Target: helix-turn-helix type 11 domain-containing protein from Clostridiaceae.

Target sequence: MSKIGISLKILNILLDENIHKTDEISEKVEIPKRIVRWYINGLLEAGMYIESFTGRYGGYVLKKEYCQNNVYKLLTSKSNIKNSAT

Starting minibinder sequence: SKKRKKKLLKEMGFSPEEQEILAEFSEETIEKMVRVYEKARETKSEETAQLAAIAAAVIFEPSPKGEEILKRLANL

A model of the two together, with the target as the first chain:
């Protein structure tokens, strides 16, 4: 399974905006727990907003509204400078 | 049109198989993907920019279709 494919499976799990424990994600995607964290960091880098909860029963939750705000901020940032590219 | 969507998807580096699957998103959504991809590519790898574009598409066009698209992409 590709790196993008694993990332997309995790994203699909988180789209219901519920808390998902790291063990649950690890089992569903069939990767080690430490690798789940690595993919979560990749999703954060890609502009997703995912809160993490520490501790034995910790996990992750995605917040769609904040994801929309992050994507909107990305689309309206300095890269939209009109630099006279006529 | 489907030809225009696939052209845009190809420009983002998606394979023909990925293009066929992703083209099920609306043309408006694909155009947003391009903007997200191009912005992300300023500082990120092609792979991260592709992920950002797909994630943005799913967030802006939420539906059971988006879940199906993600699953099909993951199984390539």
């Amino acid at each position: 399974m590709s790196k993008i494919g694993i990332s997309l499976k995790i994203l699909n799990i988180l789209l219901d905006e519920n808390i998902h424990k790291t063990d649950e994600i690890s089992e569903k995607v069939e990767i080690p727990k430490r690798i789940v964290r690595w993919y979560i960091n990749g999703l954060l880098e890609a502009g997703m907003y995912i809160e993490s909860f520490t501790g034995r029963y910790g996990g992750y939750v995605l917040k769609k509204e904040y994801c929309q705000n992050n994507v909107y901020k990305l689309l309206t940032s300095k890269s939209n400078i009109k630099n006279s590219a006529t | 049109s489907k030809k225009r969507k696939k052209k845009l998807l190809k420009e983002m580096g998606f394979s023909p198989e990925e293009q066929e699957i992703l083209a099920e998103f609306s043309e408006e959504t694909i155009e947003k993907m391009v903007r997200v991809y191009e912005k992300a590519r300023e500082t990120k790898s092609e792979e991260t920019a592709q992920l950002a574009a797909i994630a943005a598409a799913v967030i802006f066009e939420p539906s059971p279709k988006g879940e199906e698209i993600l699953k099909r992409l993951a199984n390539l």

All structures and binding outcomes were computed, not measured.

## Variant 1: V36Y

Carrying V36Y, the binder was predicted to attach less firmly than the starting design, which remained the current lead. In binder helix 3, Val36 had rested against target Leu74 and Leu75. Tyrosine kept Leu75 but traded Leu74 for Val71, while binder Lys44 lost target Glu45. The larger ring may have fitted this hydrophobic patch poorly.

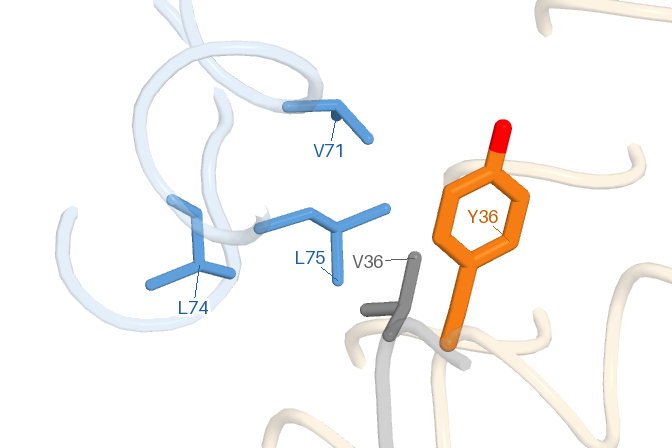
V36Y, with the old side chain gray, the new one orange, and target Val71, Leu74 and Leu75 blue. Dashes in these pictures mark polar contacts in a single prediction; the text goes by what most predictions agree on, which may be fewer bonds.

## Variant 2: A55G

The A55G variant bound about as tightly as the current lead in the prediction and was not kept. Ala55, in binder helix 4, had leaned on target Met48, whereas glycine only grazed Met48 and Leu11. The methyl group apparently contributed little.

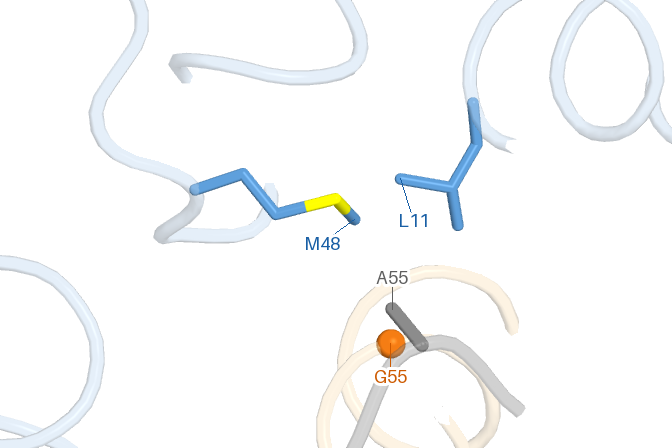
A55G with target Leu11 and Met48.

## Variant 3: K44Y, F60L, E67R

Judged against the current lead, K44Y, F60L and E67R together conferred a large improvement in predicted binding, and all were carried forward. Binder loop residue 44 still met target Glu45, and residue 60 in helix 4 still met target Val71. In helix 5, Glu67 had scarcely reached target Asn12, but arginine hydrogen-bonded to its backbone and lay against target Leu15. This variant alone could not show which mutation mattered.

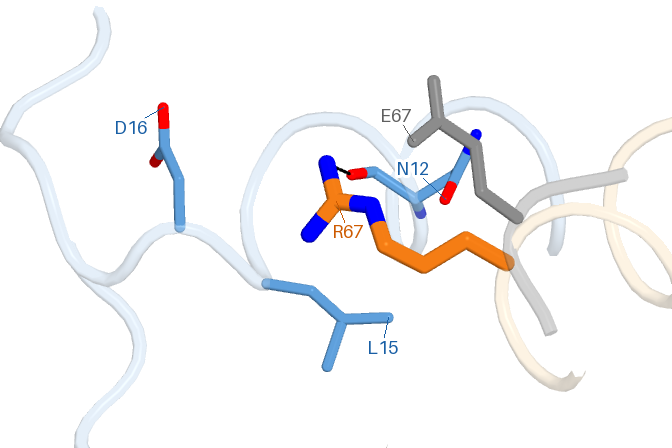
E67R with target Asn12, Leu15 and Asp16.

## Variant 4: R67E

Binding was computed for the reversion R67E, and the result was near parity with the current lead, which kept Arg67. Glutamate gave up target Asn12 and Leu15 for a salt bridge with Lys64, and binder Thr48 lost target Glu45. The preceding gain therefore probably came from K44Y, F60L or both, although their unchanged partners did not explain it.

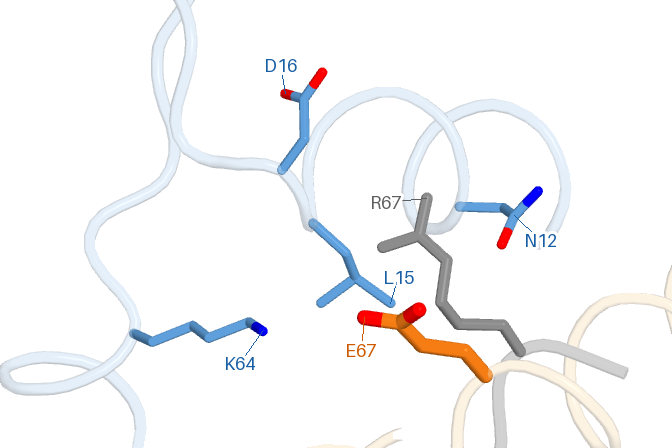
R67E with target Asn12, Leu15, Asp16 and Lys64.

## Variant 5: I59V

In silico, the I59V variant's affinity was on par with the current lead, so Ile59 stayed. Valine preserved this helix 4 position's contacts with target Met48, Cys67 and Gln68 and added a backbone hydrogen bond to Gln68. A slightly smaller branched side chain seemed sufficient.

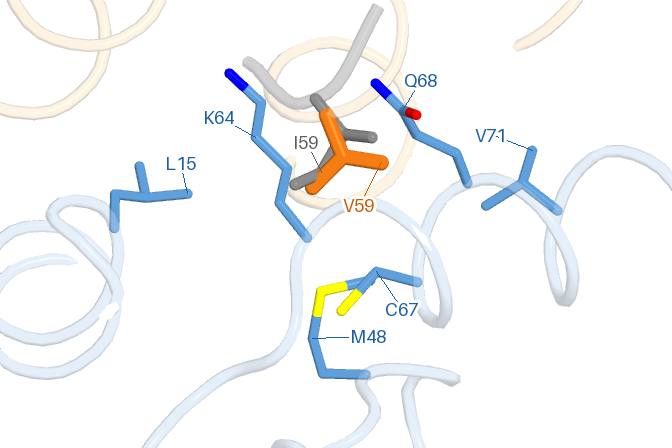
I59V with target Met48, Cys67 and Gln68.

## Variant 6: K32I, K39R, Y44W

Together, K32I, K39R and Y44W diminished predicted affinity and were dropped. In binder helix 3, Ile32 retained little of lysine's contact with target Leu75, while Arg39 kept target Leu74 and added a hydrogen bond to the Ser77 backbone. Trp44, like tyrosine, lay against target Glu45. Looser packing at Leu75 or the bulkier loop residue might have been responsible, but neither was isolated.

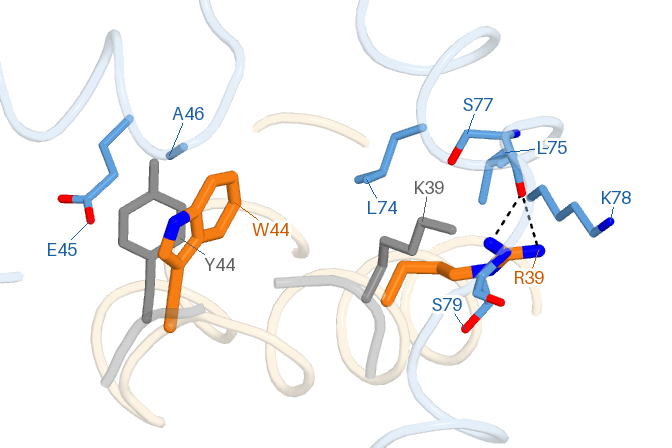
K39R and Y44W with target Glu45, Leu74 and Ser77.

## Variant 7: K39S, I59Q, R67Y

With K39S, I59Q and R67Y, the binder was expected to attach far less firmly, and the current lead stood. Binder Lys39 had touched target Leu74, Ile59 had met Met48, Cys67 and Gln68, and Arg67 had reached Asn12 and Leu15. The variant could not be placed reliably, so its contacts were unknown. A polar glutamine at the largely hydrophobic site of Ile59 was one possible cause.

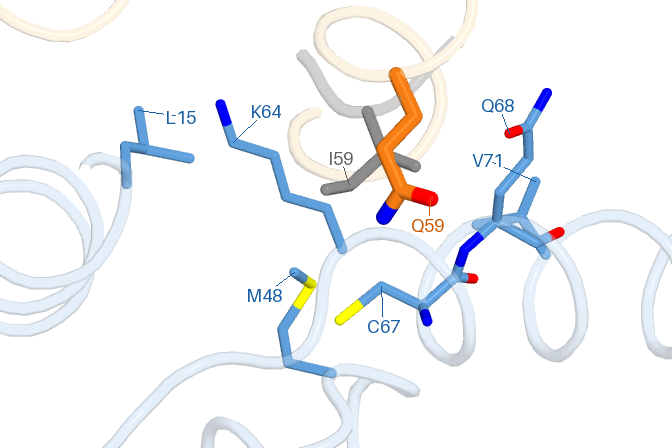
I59Q with target Met48, Cys67 and Gln68.

## Variant 8: A40I

The A40I variant was predicted to bind more tightly than the current lead and replaced it. Ala40, in binder helix 3, had made no consistent target contact, whereas isoleucine reached target Leu74. This added hydrophobic packing apparently outweighed the loss of contact between binder Val58 and target Leu15.

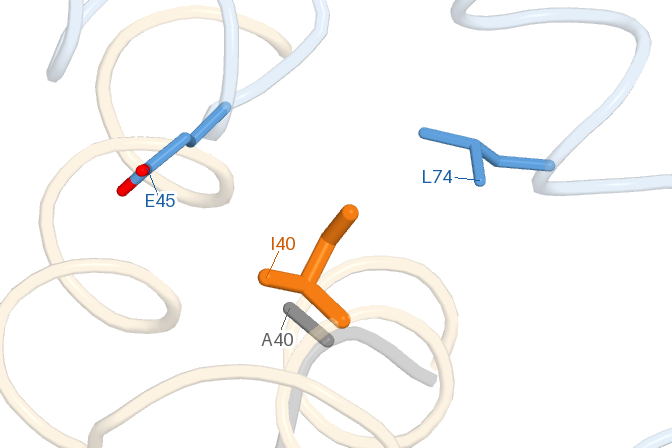
A40I with target Glu45 and Leu74.

## Variant 9: R35E

Compared with the current lead, R35E conferred no clear change in modelled binding and was set aside. Arg35, in binder helix 3, had lain against target Leu75 and hydrogen-bonded to its backbone. Glutamate kept only the packing, and binder Val36 lost target Leu74. Neither the positive charge nor the hydrogen bond appeared essential.

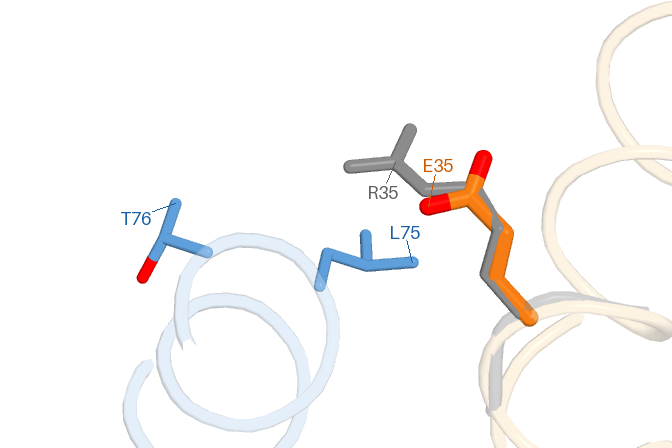
R35E with target Leu75 and Thr76.

## Variant 10: R35K

For R35K, the binding prediction came out level with the current lead, so Arg35 remained. Lysine preserved the charge and the contact with target Leu75 but lost the hydrogen bond. Arginine, glutamate and lysine all have a hydrocarbon stem, which may have been all that Leu75 needed here.

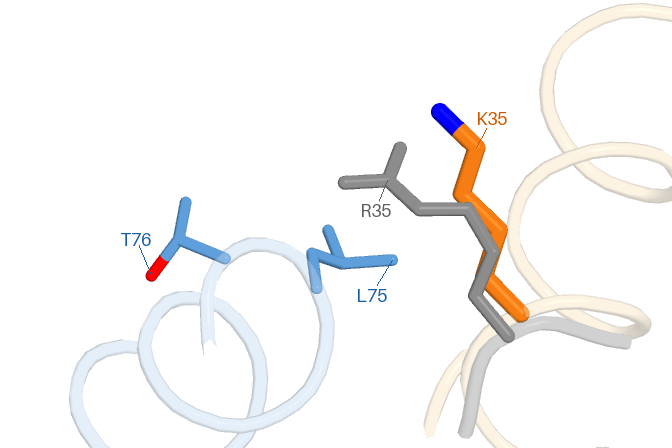
R35K with target Leu75 and Thr76.

## Variant 11: R35M, L51V, A74L

The computed affinity of the variant combining R35M, L51V and A74L roughly matched the current lead, and none was kept. Met35 still touched target Leu75. In binder helix 4, Leu51 had contacted target Ser7, Leu43 and Ala46, while the shorter valine met Ile4 and Ser7. In helix 5, Leu74 settled against target Leu8, Lys9 and Asn12, where alanine had made at most glancing contact. Binder Val58 regained target Leu15, but binder Val36 and Leu73 lost target Leu74 and Leu8, respectively. Gains and losses may have cancelled.

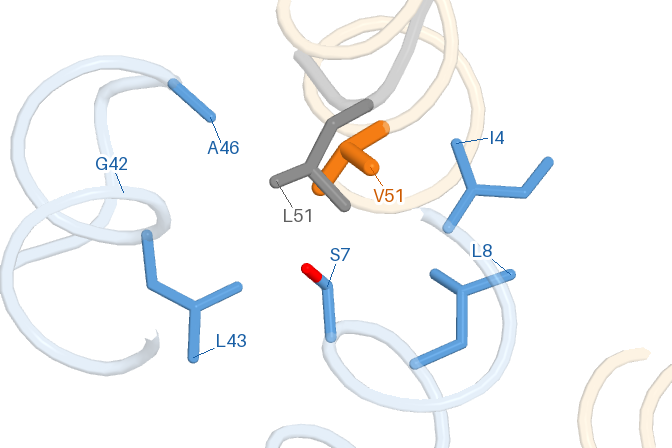
L51V with target Ile4, Ser7, Leu43 and Ala46.

## Variant 12: R67K

R67K seemed to leave predicted affinity intact and was not adopted. Like arginine in the current lead, lysine hydrogen-bonded to the backbone and side chain of target Asn12, but it rested against Asn12 instead of Leu15. Binder Val58 and Ala74 picked up target Leu15 and Gly5, respectively. Either long, positive side chain appeared to serve.

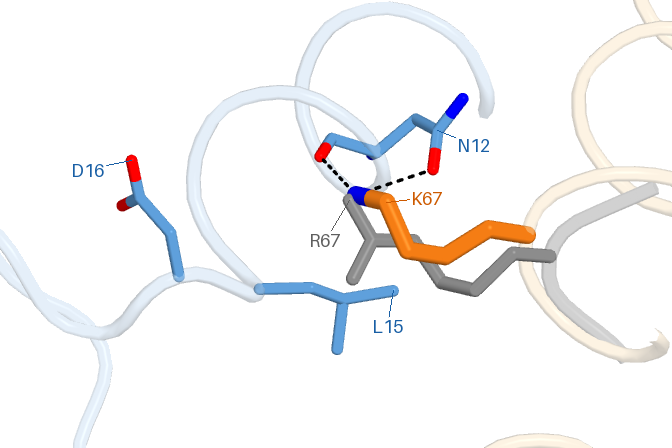
R67K with target Asn12, Leu15 and Asp16.

## Variant 13: A74I

Carrying A74I, the binder was predicted to attach with about equal firmness, so the current lead was unchanged. Binder Ala74 had only brushed target Met1, Gly5, Leu8 and Lys9, while isoleucine sat against Leu8, Lys9 and Asn12. The closer contact brought no evident benefit, perhaps because this surface is partly polar.

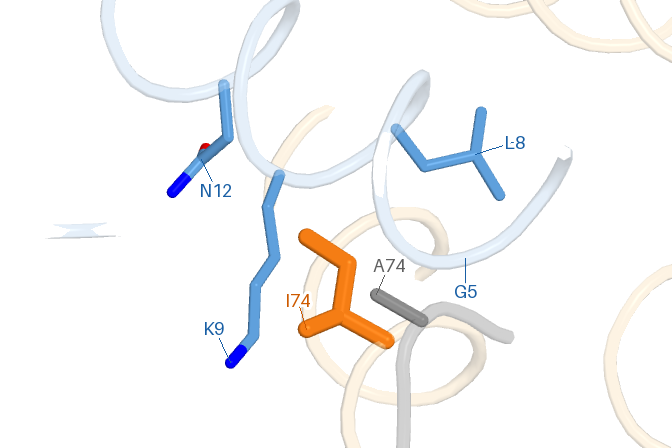
A74I with target Gly5, Leu8, Lys9 and Asn12.

## Variant 14: L51K

As modelled, the L51K variant bound less tightly than the current lead and was discarded. Lysine kept target Ser7 but exchanged Leu43 and Ala46 for Ile4. Valine had made the same exchange without a net loss, albeit alongside other mutations, so the penalty plausibly came from bringing a charge into a hydrophobic site.

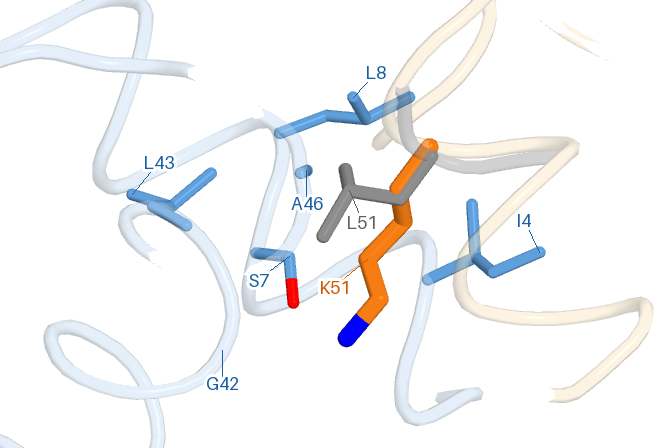
L51K with target Ile4, Ser7, Leu43 and Ala46.

## Variant 15: N75Q

Judged against the current lead, N75Q made no appreciable difference to predicted binding and was not retained. Asn75, in binder helix 5, had only skimmed target Lys9, and glutamine found no lasting partner. The position appeared peripheral.

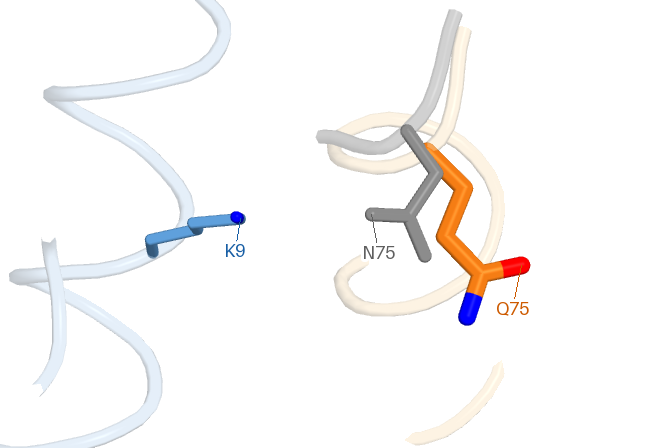
N75Q with target Lys9.

## Variant 16: L51W, I59F, R67F

Binding was computed for L51W, I59F and R67F together, and the result was a large loss relative to the current lead, which stayed. No reliable binding arrangement emerged to show what became of the contacts of binder Leu51 near target Leu43, Ile59 near Met48, or Arg67 near Asn12. The aromatic rings may have crowded sites suited to slimmer side chains, but no single mutation could be blamed.

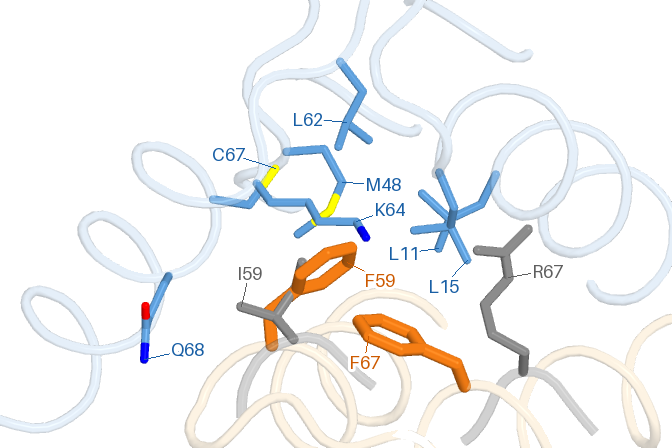
I59F and R67F with target Leu15, Met48, Cys67 and Gln68.

## Final design

The best design was variant 8, carrying A40I, K44Y, F60L and E67R. It was predicted to bind far better than the starting design, with a confidently modelled interface.

Final sequence: SKKRKKKLLKEMGFSPEEQEILAEFSEETIEKMVRVYEKIRETYSEETAQLAAIAAAVILEPSPKGREILKRLANL

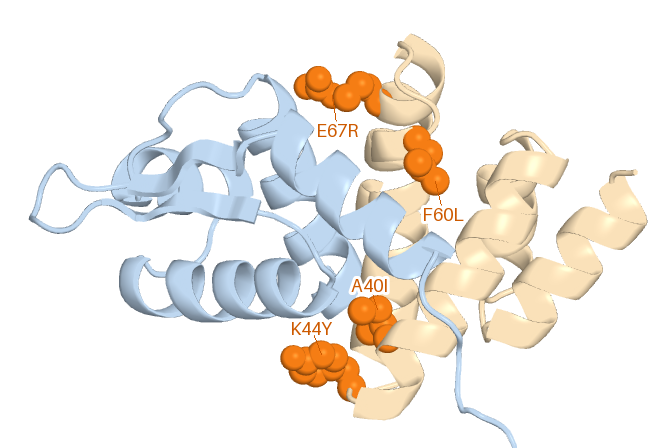
The final complex, with the target pale blue, the binder pale orange, and side chains that differ from the start as orange spheres.

## What the predictions favored

The predictions favored a mostly hydrophobic interface built from moderately sized side chains. Binder helix 4 placed Leu51 against target Leu43 and Ala46, Ile59 against Met48, Cys67 and Gln68, and Leu60 against Val71 and Leu75. Valine served about as well at position 59. Helix 3 covered target Leu74 with the branched Val36 and Ile40, the latter being the only gain traced to a single mutation. Binder Tyr44, beside target Glu45, was favored jointly with Leu60. In helix 5, Leu70 and Leu73 lay against target Leu8 but were never varied.

Binder positions 35 and 67 accepted either charge, and the substitutions at 55, 74 and 75 mattered little, so an extra contact or hydrogen bond did not guarantee a predicted gain. The predictions argued against tyrosine at 36 and lysine at 51. They also disfavored K32I/K39R/Y44W and, strongly, K39S/I59Q/R67Y and L51W/I59F/R67F, suggesting caution with polar or bulky aromatic residues where aliphatic ones already fitted.